Designing a minibinder against a PemK/MazF family toxin

A leucine on a short helix marks our site, offering a greasy surface near a pair of prolines and an open strand edge. It belongs to our target, a bacterial PemK/MazF family toxin from a type II toxin-antitoxin system. Every structure and binding verdict here comes from computation rather than experiment.

Here is the target: MISKIHFLKRGDIVLVPFPFTDLSSTKVRPAVIVSSDPQKNDVIIAFISSVTDNIHACDVLLKNSDPHFAITGLKKESVFKMDKILTIASILIARKLGHTHASFHPKLDQALKTALDLR

And here is our starting binder, 89 residues long: MSLEERLDEIFKLGREENFSAEEVLQYYVGIYATSEESEETFLRLLKEYGYEISNLSISEKDGDIIVKFTITKFSKEIQNEAFKERFGQ

Computed backbone of the complex, before any changes:
């Protein structure tokens, strides 16, 4: 028997339902796992957008030309918005798409530090 | 984990976190939109949780999945009975 099917870790890319205040729709958006605690049922995520104009200081661009683009499961070049963070119960994660390569993590780390005003 | 099992866990979480009926439904349709289950099965399950919806549509835009629907009925009585039946008092 496979032991853990929801084992989510830092750098995993997932789809997350994000309810609107509107009662008639919802949006399911890609996000990256920033932090997870295997002893808790929560994860911290940062949202990902494929809208690449107006990149800000807390944004990290992943280009289609990146040699590790395919393992992310993203469909096109995307912006990791490291200031758009949320804690969410892991059962609300809809699907795992893929993961980031470890070489990308220092950029994510720096953007997150900037977003949180840490040095 | 099956669609029904996932909806049950969200049902329980919604009670624990005091989610509104609308917020819970929005999570339900989001989970459904990424599942492999049929619309017929999903709509049947929703009735067991006290919801009826129409005009369910799923599309993709800019990496996002957009789910639209219309709430046609909500029964608090059915929802309370469903919780009692599934998790006890």

The binder's first two helices meet that leucine, target Leu92, and its surroundings, including Pro17 and Pro19. Binder residues 65 to 69 pair, backbone to backbone, with target residues 24 to 28. Each step makes a few swaps in the best design so far, which we call the reference.

1. Placed in the starting design, p.Val29Thr + p.Ile65Phe + p.Val67Ser + p.Phe69Gln shifts predicted binding sharply for the worse. No reliable pose emerges. In the reference, both binder valines rest on target Thr26, Ile65 on target Val28, and Phe69 on target Ser24 and Ser25. Disturbing so much nonpolar cover probably undermines the strand pairing.

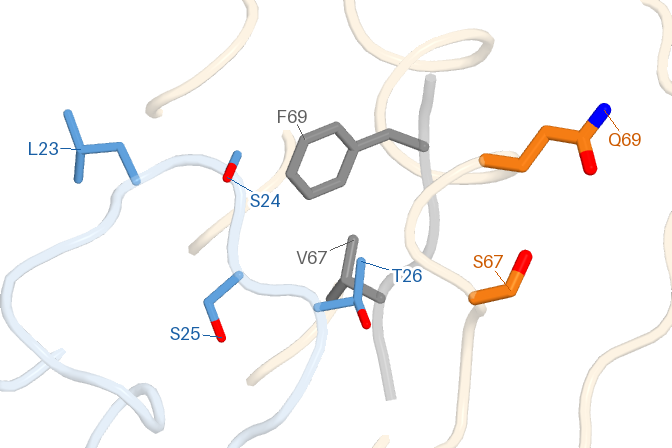
The swaps p.Phe69Gln + p.Val67Ser beside target Leu23 to Thr26, with old side chains gray, new ones orange and target residues blue. Each close-up shows one of several predicted models, with close polar atoms joined by dashes; the text goes by what most predictions agree on, which may be fewer bonds.

2. Swapping in p.Glu22Asp + p.Thr34Val + p.Phe69Trp leaves a stronger predicted binder, our new reference. Binder Val34 reaches beyond target Ala94 to Leu15 and Arg95. Binder Trp69 keeps its backbone bond to target Ser24 and spreads onto Thr26, while binder Asp22 still meets target Leu23. Broader packing plausibly helps, although binder Ile65 stops packing against target Val28.

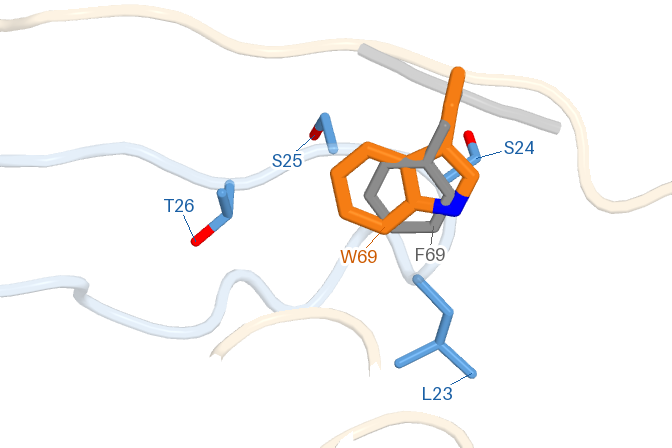
The swap p.Phe69Trp beside target Leu23 to Thr26.

3. Put simply, p.Glu9Gln + p.Phe11Leu is predicted to make this binder stick more tightly, and both swaps carry forward. Binder Gln9 settles against target Ile91, which the glutamate only grazes, and binder Leu13 gains target Ala89. A neutral side chain may suit this greasy patch better. Binder position 11 has no lasting contact either way.

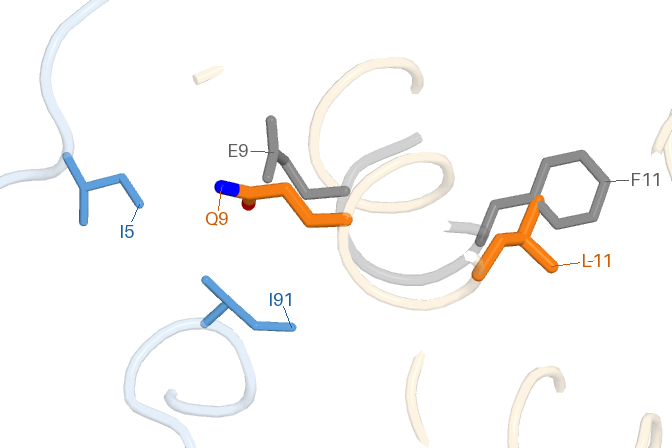
The swaps p.Glu9Gln + p.Phe11Leu with target Ile5 and Ile91.

4. Our note on p.Tyr27His + p.Gly63Tyr reads: much worse predicted binding, with no dependable pose. Binder Tyr27 normally bridges target Pro17, Pro19 and Leu92, and binder Gly63 hydrogen-bonds through its backbone to target Ser50. The smaller, more polar histidine may cover those prolines poorly, or the loop may need glycine's flexibility.

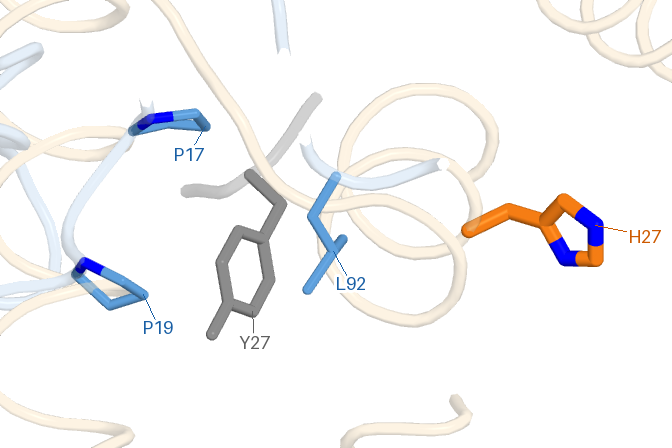
The swap p.Tyr27His, laid onto the reference pose, near target Pro17, Pro19 and Leu92.

5. In the reference, p.Ile10Gln + p.Tyr27Asp + p.Ile71Val shifts computed binding very unfavorably. The binder cannot be placed with confidence. Its Ile10 and Ile71 only brush the target beforehand, so suspicion falls on position 27, where a charge replaces a ring facing nonpolar residues.

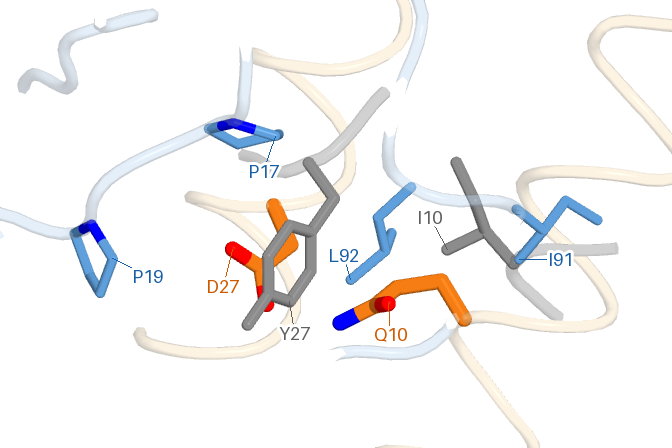
The swaps p.Tyr27Asp + p.Ile10Gln with target Pro17, Pro19, Ile91 and Leu92.

6. Swapping in p.Ile10Leu + p.Glu36Leu + p.Ile65Ala leaves a weaker predicted binder. Binder position 36 trades a glancing contact with target Arg95 for packing against Met1. Binder Ala65 keeps the backbone bond to target Val28, and position 10 stays marginal. Alanine's lower preference for strands may matter, but the contacts settle little.

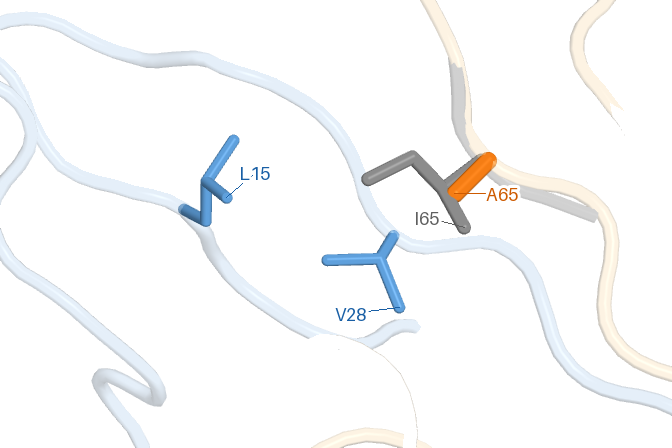
The swap p.Ile65Ala near target Leu15 and Val28.

7. In short, p.Phe19Leu + p.Asp22Gly + p.Gln26Leu is expected to make the binder stick far less tightly. Binder Gln26 hydrogen-bonds to the target backbone at Phe20, Asp22 and Ser25. Leucine packs there but cannot make those bonds, a likely cost. Binder position 19 also leaves target Leu92, and Gly22 hardly reaches target Leu23.

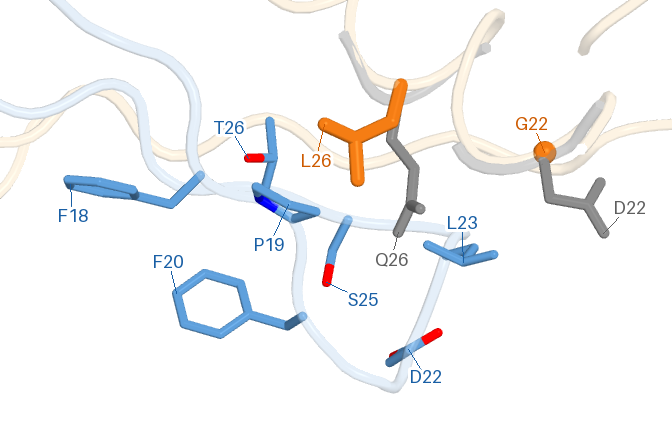
The swaps p.Gln26Leu + p.Asp22Gly with target Pro19, Phe20, Asp22, Leu23 and Ser25.

8. For p.Leu13Asn + p.Phe19Met + p.Tyr27Ser + p.Ile66Asn, the verdict is much worse predicted binding. Binder positions 13 and 19 let go of target Leu92, and Ser27 merely skims it, missing both prolines. Binder Asn66 still lies against target Lys27, so the stripped hydrophobic patch seems the likelier cause.

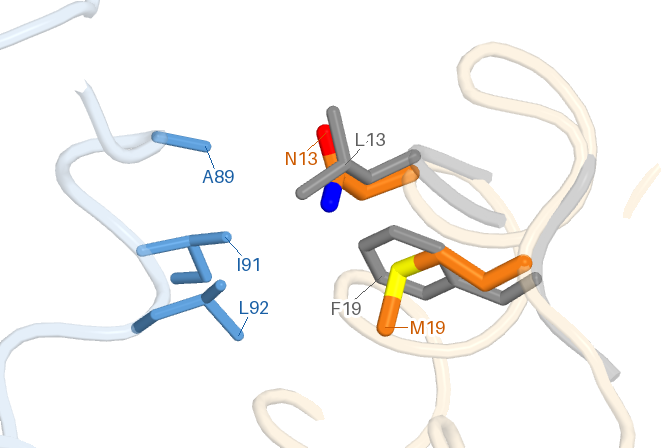
The swaps p.Leu13Asn + p.Phe19Met with target Ala89, Ile91 and Leu92.

9. Placed in the reference, p.Ile10Leu + p.Phe19Leu leaves predicted binding about where it is, and the reference stands. Binder position 10 still grazes target Ile91 and Leu92, while position 19 loses Leu92. That contact appears dispensable, which points to the other swaps in step 7.

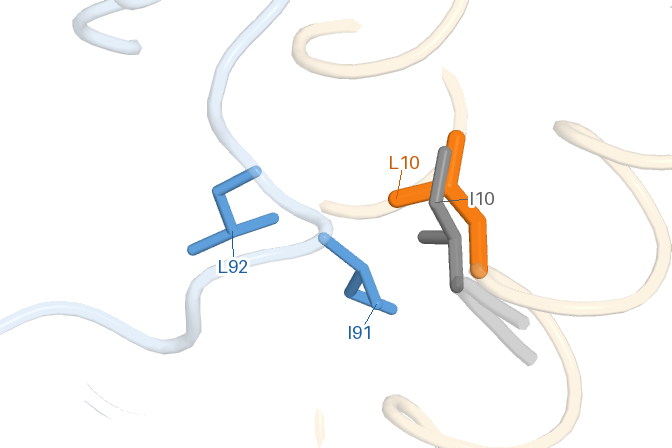
The swap p.Ile10Leu beside target Ile91 and Leu92.

10. Swapping in p.Gln9Tyr + p.Gly30Ile + p.Ile65Val leaves a far weaker predicted binder, without a trustworthy pose. Binder Gly30 sits close to target Pro17, Thr26, Val28 and Ala94, so a branched side chain could wedge the proteins apart. The swaps facing target Ile91 and Val28 may contribute too.

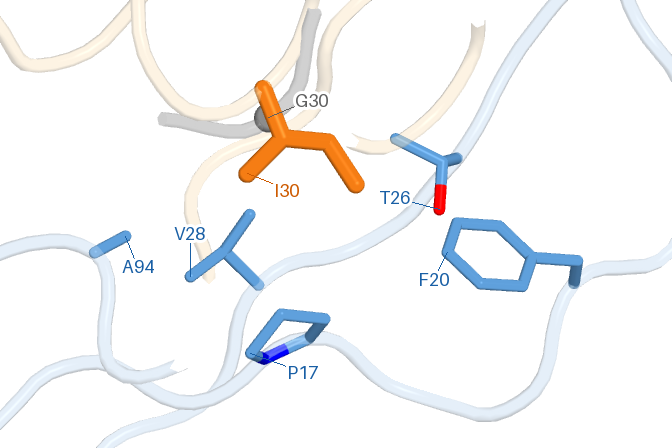
The swap p.Gly30Ile among target Pro17, Phe20, Thr26, Val28 and Ala94.

11. Put simply, p.Gln9Ala + p.Val67Trp makes the modelled binder stick much less tightly. Binder Ala9 still meets target Ile91. Binder Trp67 keeps the backbone bond to target Thr26 but loses valine's packing there, and binder Val34 loses its backbone bond to target Arg95. Tryptophan is probably too bulky for this spot.

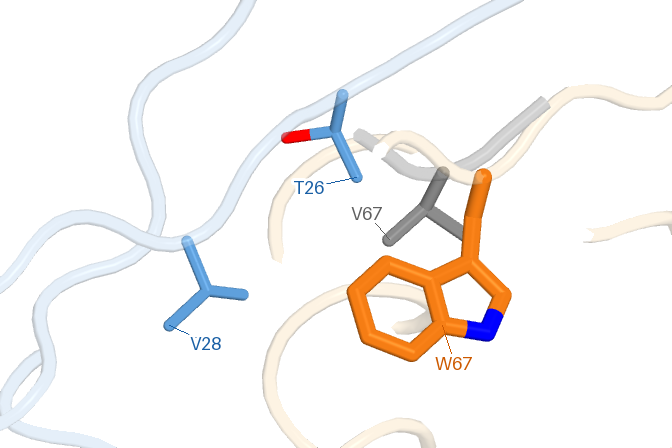
The swap p.Val67Trp beside target Thr26 and Val28.

12. Our note on p.Ile10Val + p.Glu17Gln + p.Glu23Leu + p.Val29Ala reads: better predicted binding, so all four enter the reference. Binder Leu23 now lies against target Pro19, a sensible nonpolar match. Binder Val10 stays peripheral, and positions 17 and 29 make no lasting contact. Elsewhere, binder Lys68 gains target Ser25, while binder Asp64 loses its salt bridge to target Lys27. We cannot credit any single swap.

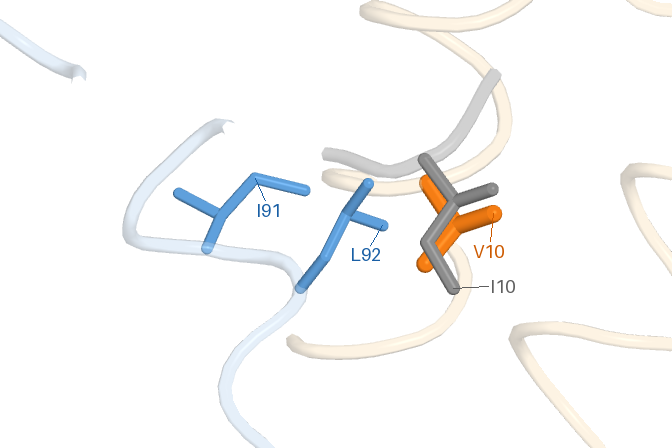
The swap p.Ile10Val beside target Ile91 and Leu92.

13. In this reference, p.Ser2Thr + p.Tyr32Leu + p.Asn80Asp leaves computed binding essentially unchanged, and the swaps are not kept. None of these binder positions holds a steady target contact before or after, which fits the result.

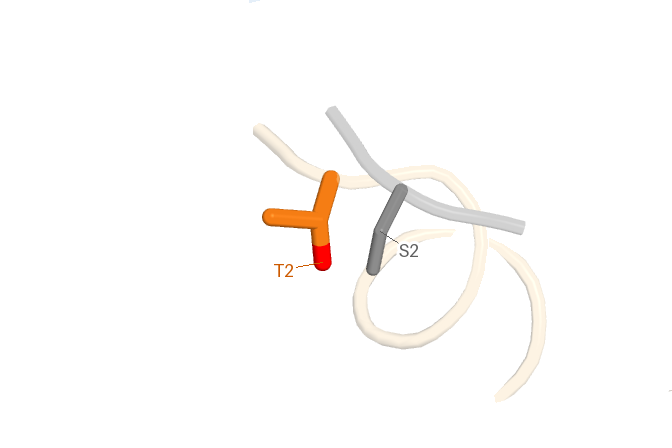
The swap p.Ser2Thr, with no target residue near enough to draw.

14. Swapping in p.Asp22Glu + p.Gln26Tyr + p.Tyr27Leu + p.Trp69Tyr leaves a weaker predicted binder. Binder Tyr26 finds different backbone partners, target Phe18 and Lys27, and Glu22 holds target Leu23. But binder Leu27 misses target Pro19, and Tyr69 trades its packing and its pairing with target Ser24 for a hydrogen bond to Thr26. The new contacts apparently fail to repay the losses.

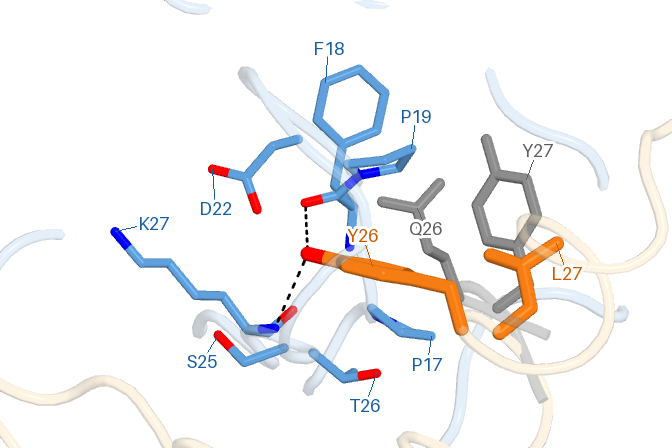
The swaps p.Gln26Tyr + p.Tyr27Leu with target Pro17 to Pro19 and Ser25 to Lys27.

15. In short, p.Arg6Lys + p.Ile65Leu is expected to make the binder stick less tightly. Binder Arg6 bonds to the backbone of target Ile91 and Ile93, whereas lysine, lacking that forked tip, reaches only Ile91. Binder Leu65 stays paired with target Val28, but Glu36 loses its salt bridge to target Arg95. Either loss could matter.

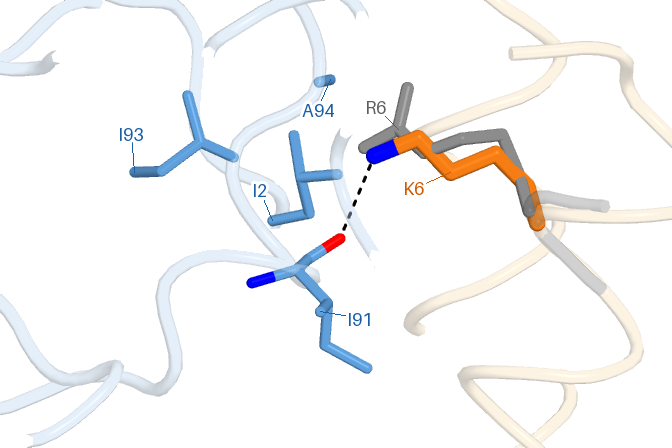
The swap p.Arg6Lys near target Ile2, Ile91, Ile93 and Ala94.

16. For p.Gly30Met + p.Val67Trp, the verdict is much worse predicted binding, and no convincing pose remains. Both binder positions face target Thr26 in the reference, so enlarging them together probably overcrowds the space, echoing steps 10 and 11.

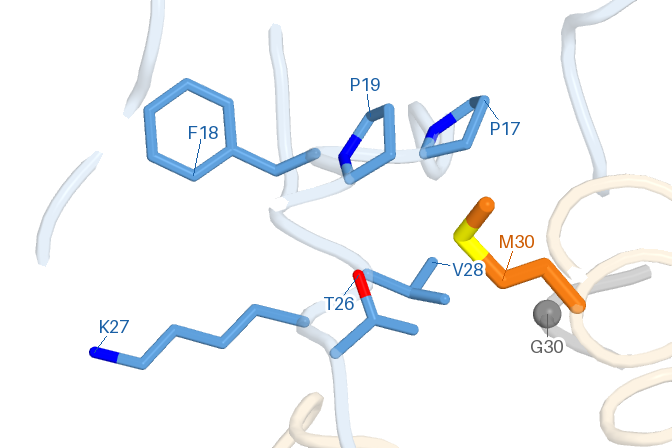
The swap p.Gly30Met with target Pro17 to Pro19 and Thr26 to Val28.

17. Placed in the reference, p.Arg6Ile + p.Trp69Tyr shifts predicted binding unfavorably. The side chain of binder Ile6 cannot hydrogen-bond and only brushes target Ile91. Binder Tyr69 stays paired with target Ser24 but no longer covers Ser25 or Thr26. Both changes plausibly cost something.

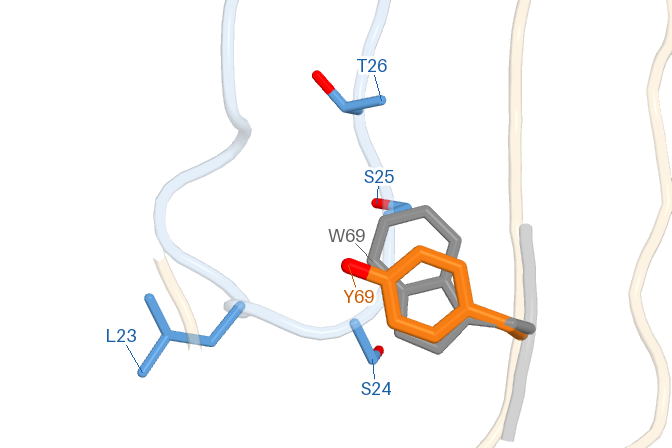
The swap p.Trp69Tyr beside target Leu23 to Thr26.

18. Swapping in p.Arg6Ile + p.Gly30Ala leaves a weaker predicted binder. Binder Ile6 now nestles against target Ile2 and Ile91, and the small Ala30 fits against target Pro17. This packing seems not to replace arginine's hydrogen bonds, and binder Leu13 also slips off target Ile91.

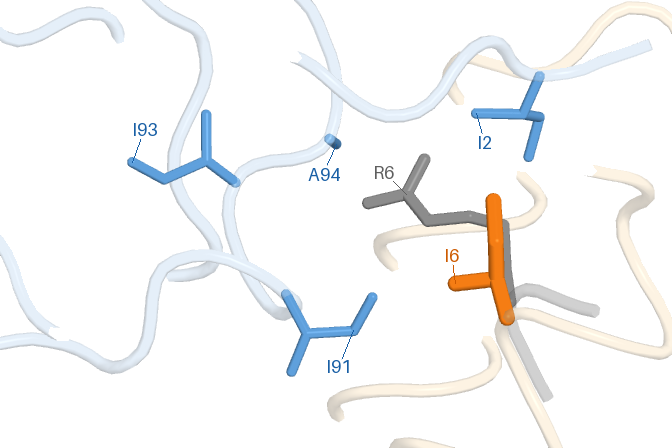
The swap p.Arg6Ile near target Ile2, Ile91, Ile93 and Ala94.

19. Put simply, p.Val10Tyr + p.Gly30Ser + p.Val67Asp is predicted to make the binder stick far less tightly. With no reliable pose, we can only infer why. Aspartate, a poor strand former, replaces the valine resting on target Thr26, while serine and tyrosine may crowd target Pro17 and Leu92, respectively.

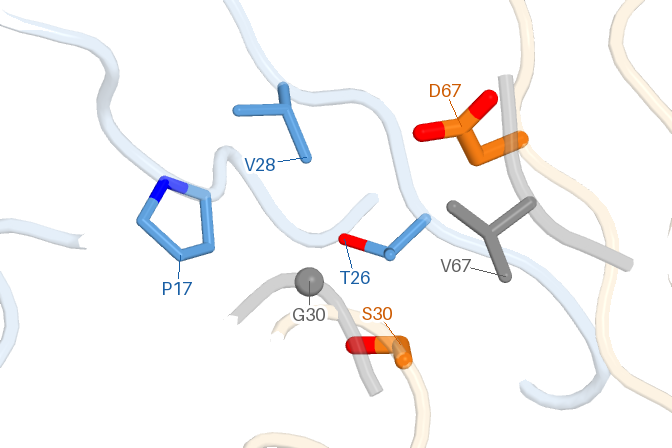
The swaps p.Val67Asp + p.Gly30Ser, laid onto the reference pose, near target Pro17, Thr26 and Val28.

Our best design is therefore the reference from step 12, which also carries the swaps of steps 2 and 3. It has a confidently modelled interface and is predicted to bind far better than the start.

Here is its sequence: MSLEERLDQVLKLGREQNFSADLVLQYYAGIYAVSEESEETFLRLLKEYGYEISNLSISEKDGDIIVKWTITKFSKEIQNEAFKERFGQ

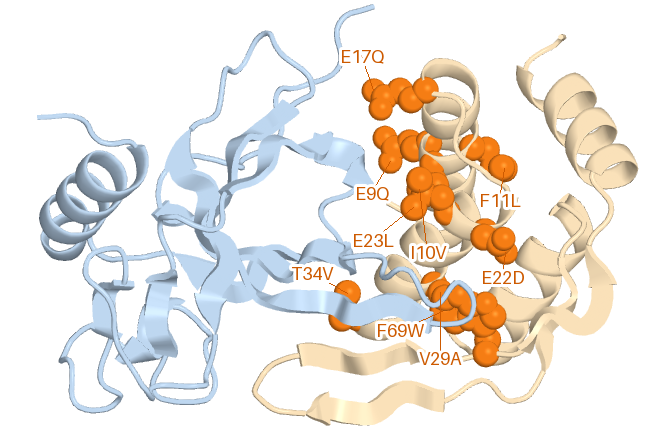
The whole final complex, with the target pale blue, the binder pale orange and side chains that differ from the start as orange spheres.

So what does this target want? Because swaps always come in groups, each assignment is an inference. Around target Ile91 and Leu92, the predictions favor binder Arg6 for backbone hydrogen bonds, a neutral Gln9 and a nonpolar Leu13. Over the target's prolines, they favor binder Tyr27 and Leu23, with Gln26 bonding to the nearby target backbone. Binder Val34 supplies nonpolar cover for target Leu15 and Ala94.

Along the target's strand edge, they favor unbroken pairing through binder Ile65, a compact Val67 and a broad Trp69. They disfavor bulk at binder position 30, a large or polar residue at 67, loss of the tyrosine at 27, and trading the hydrogen bonds at 6 or 26 for grease alone.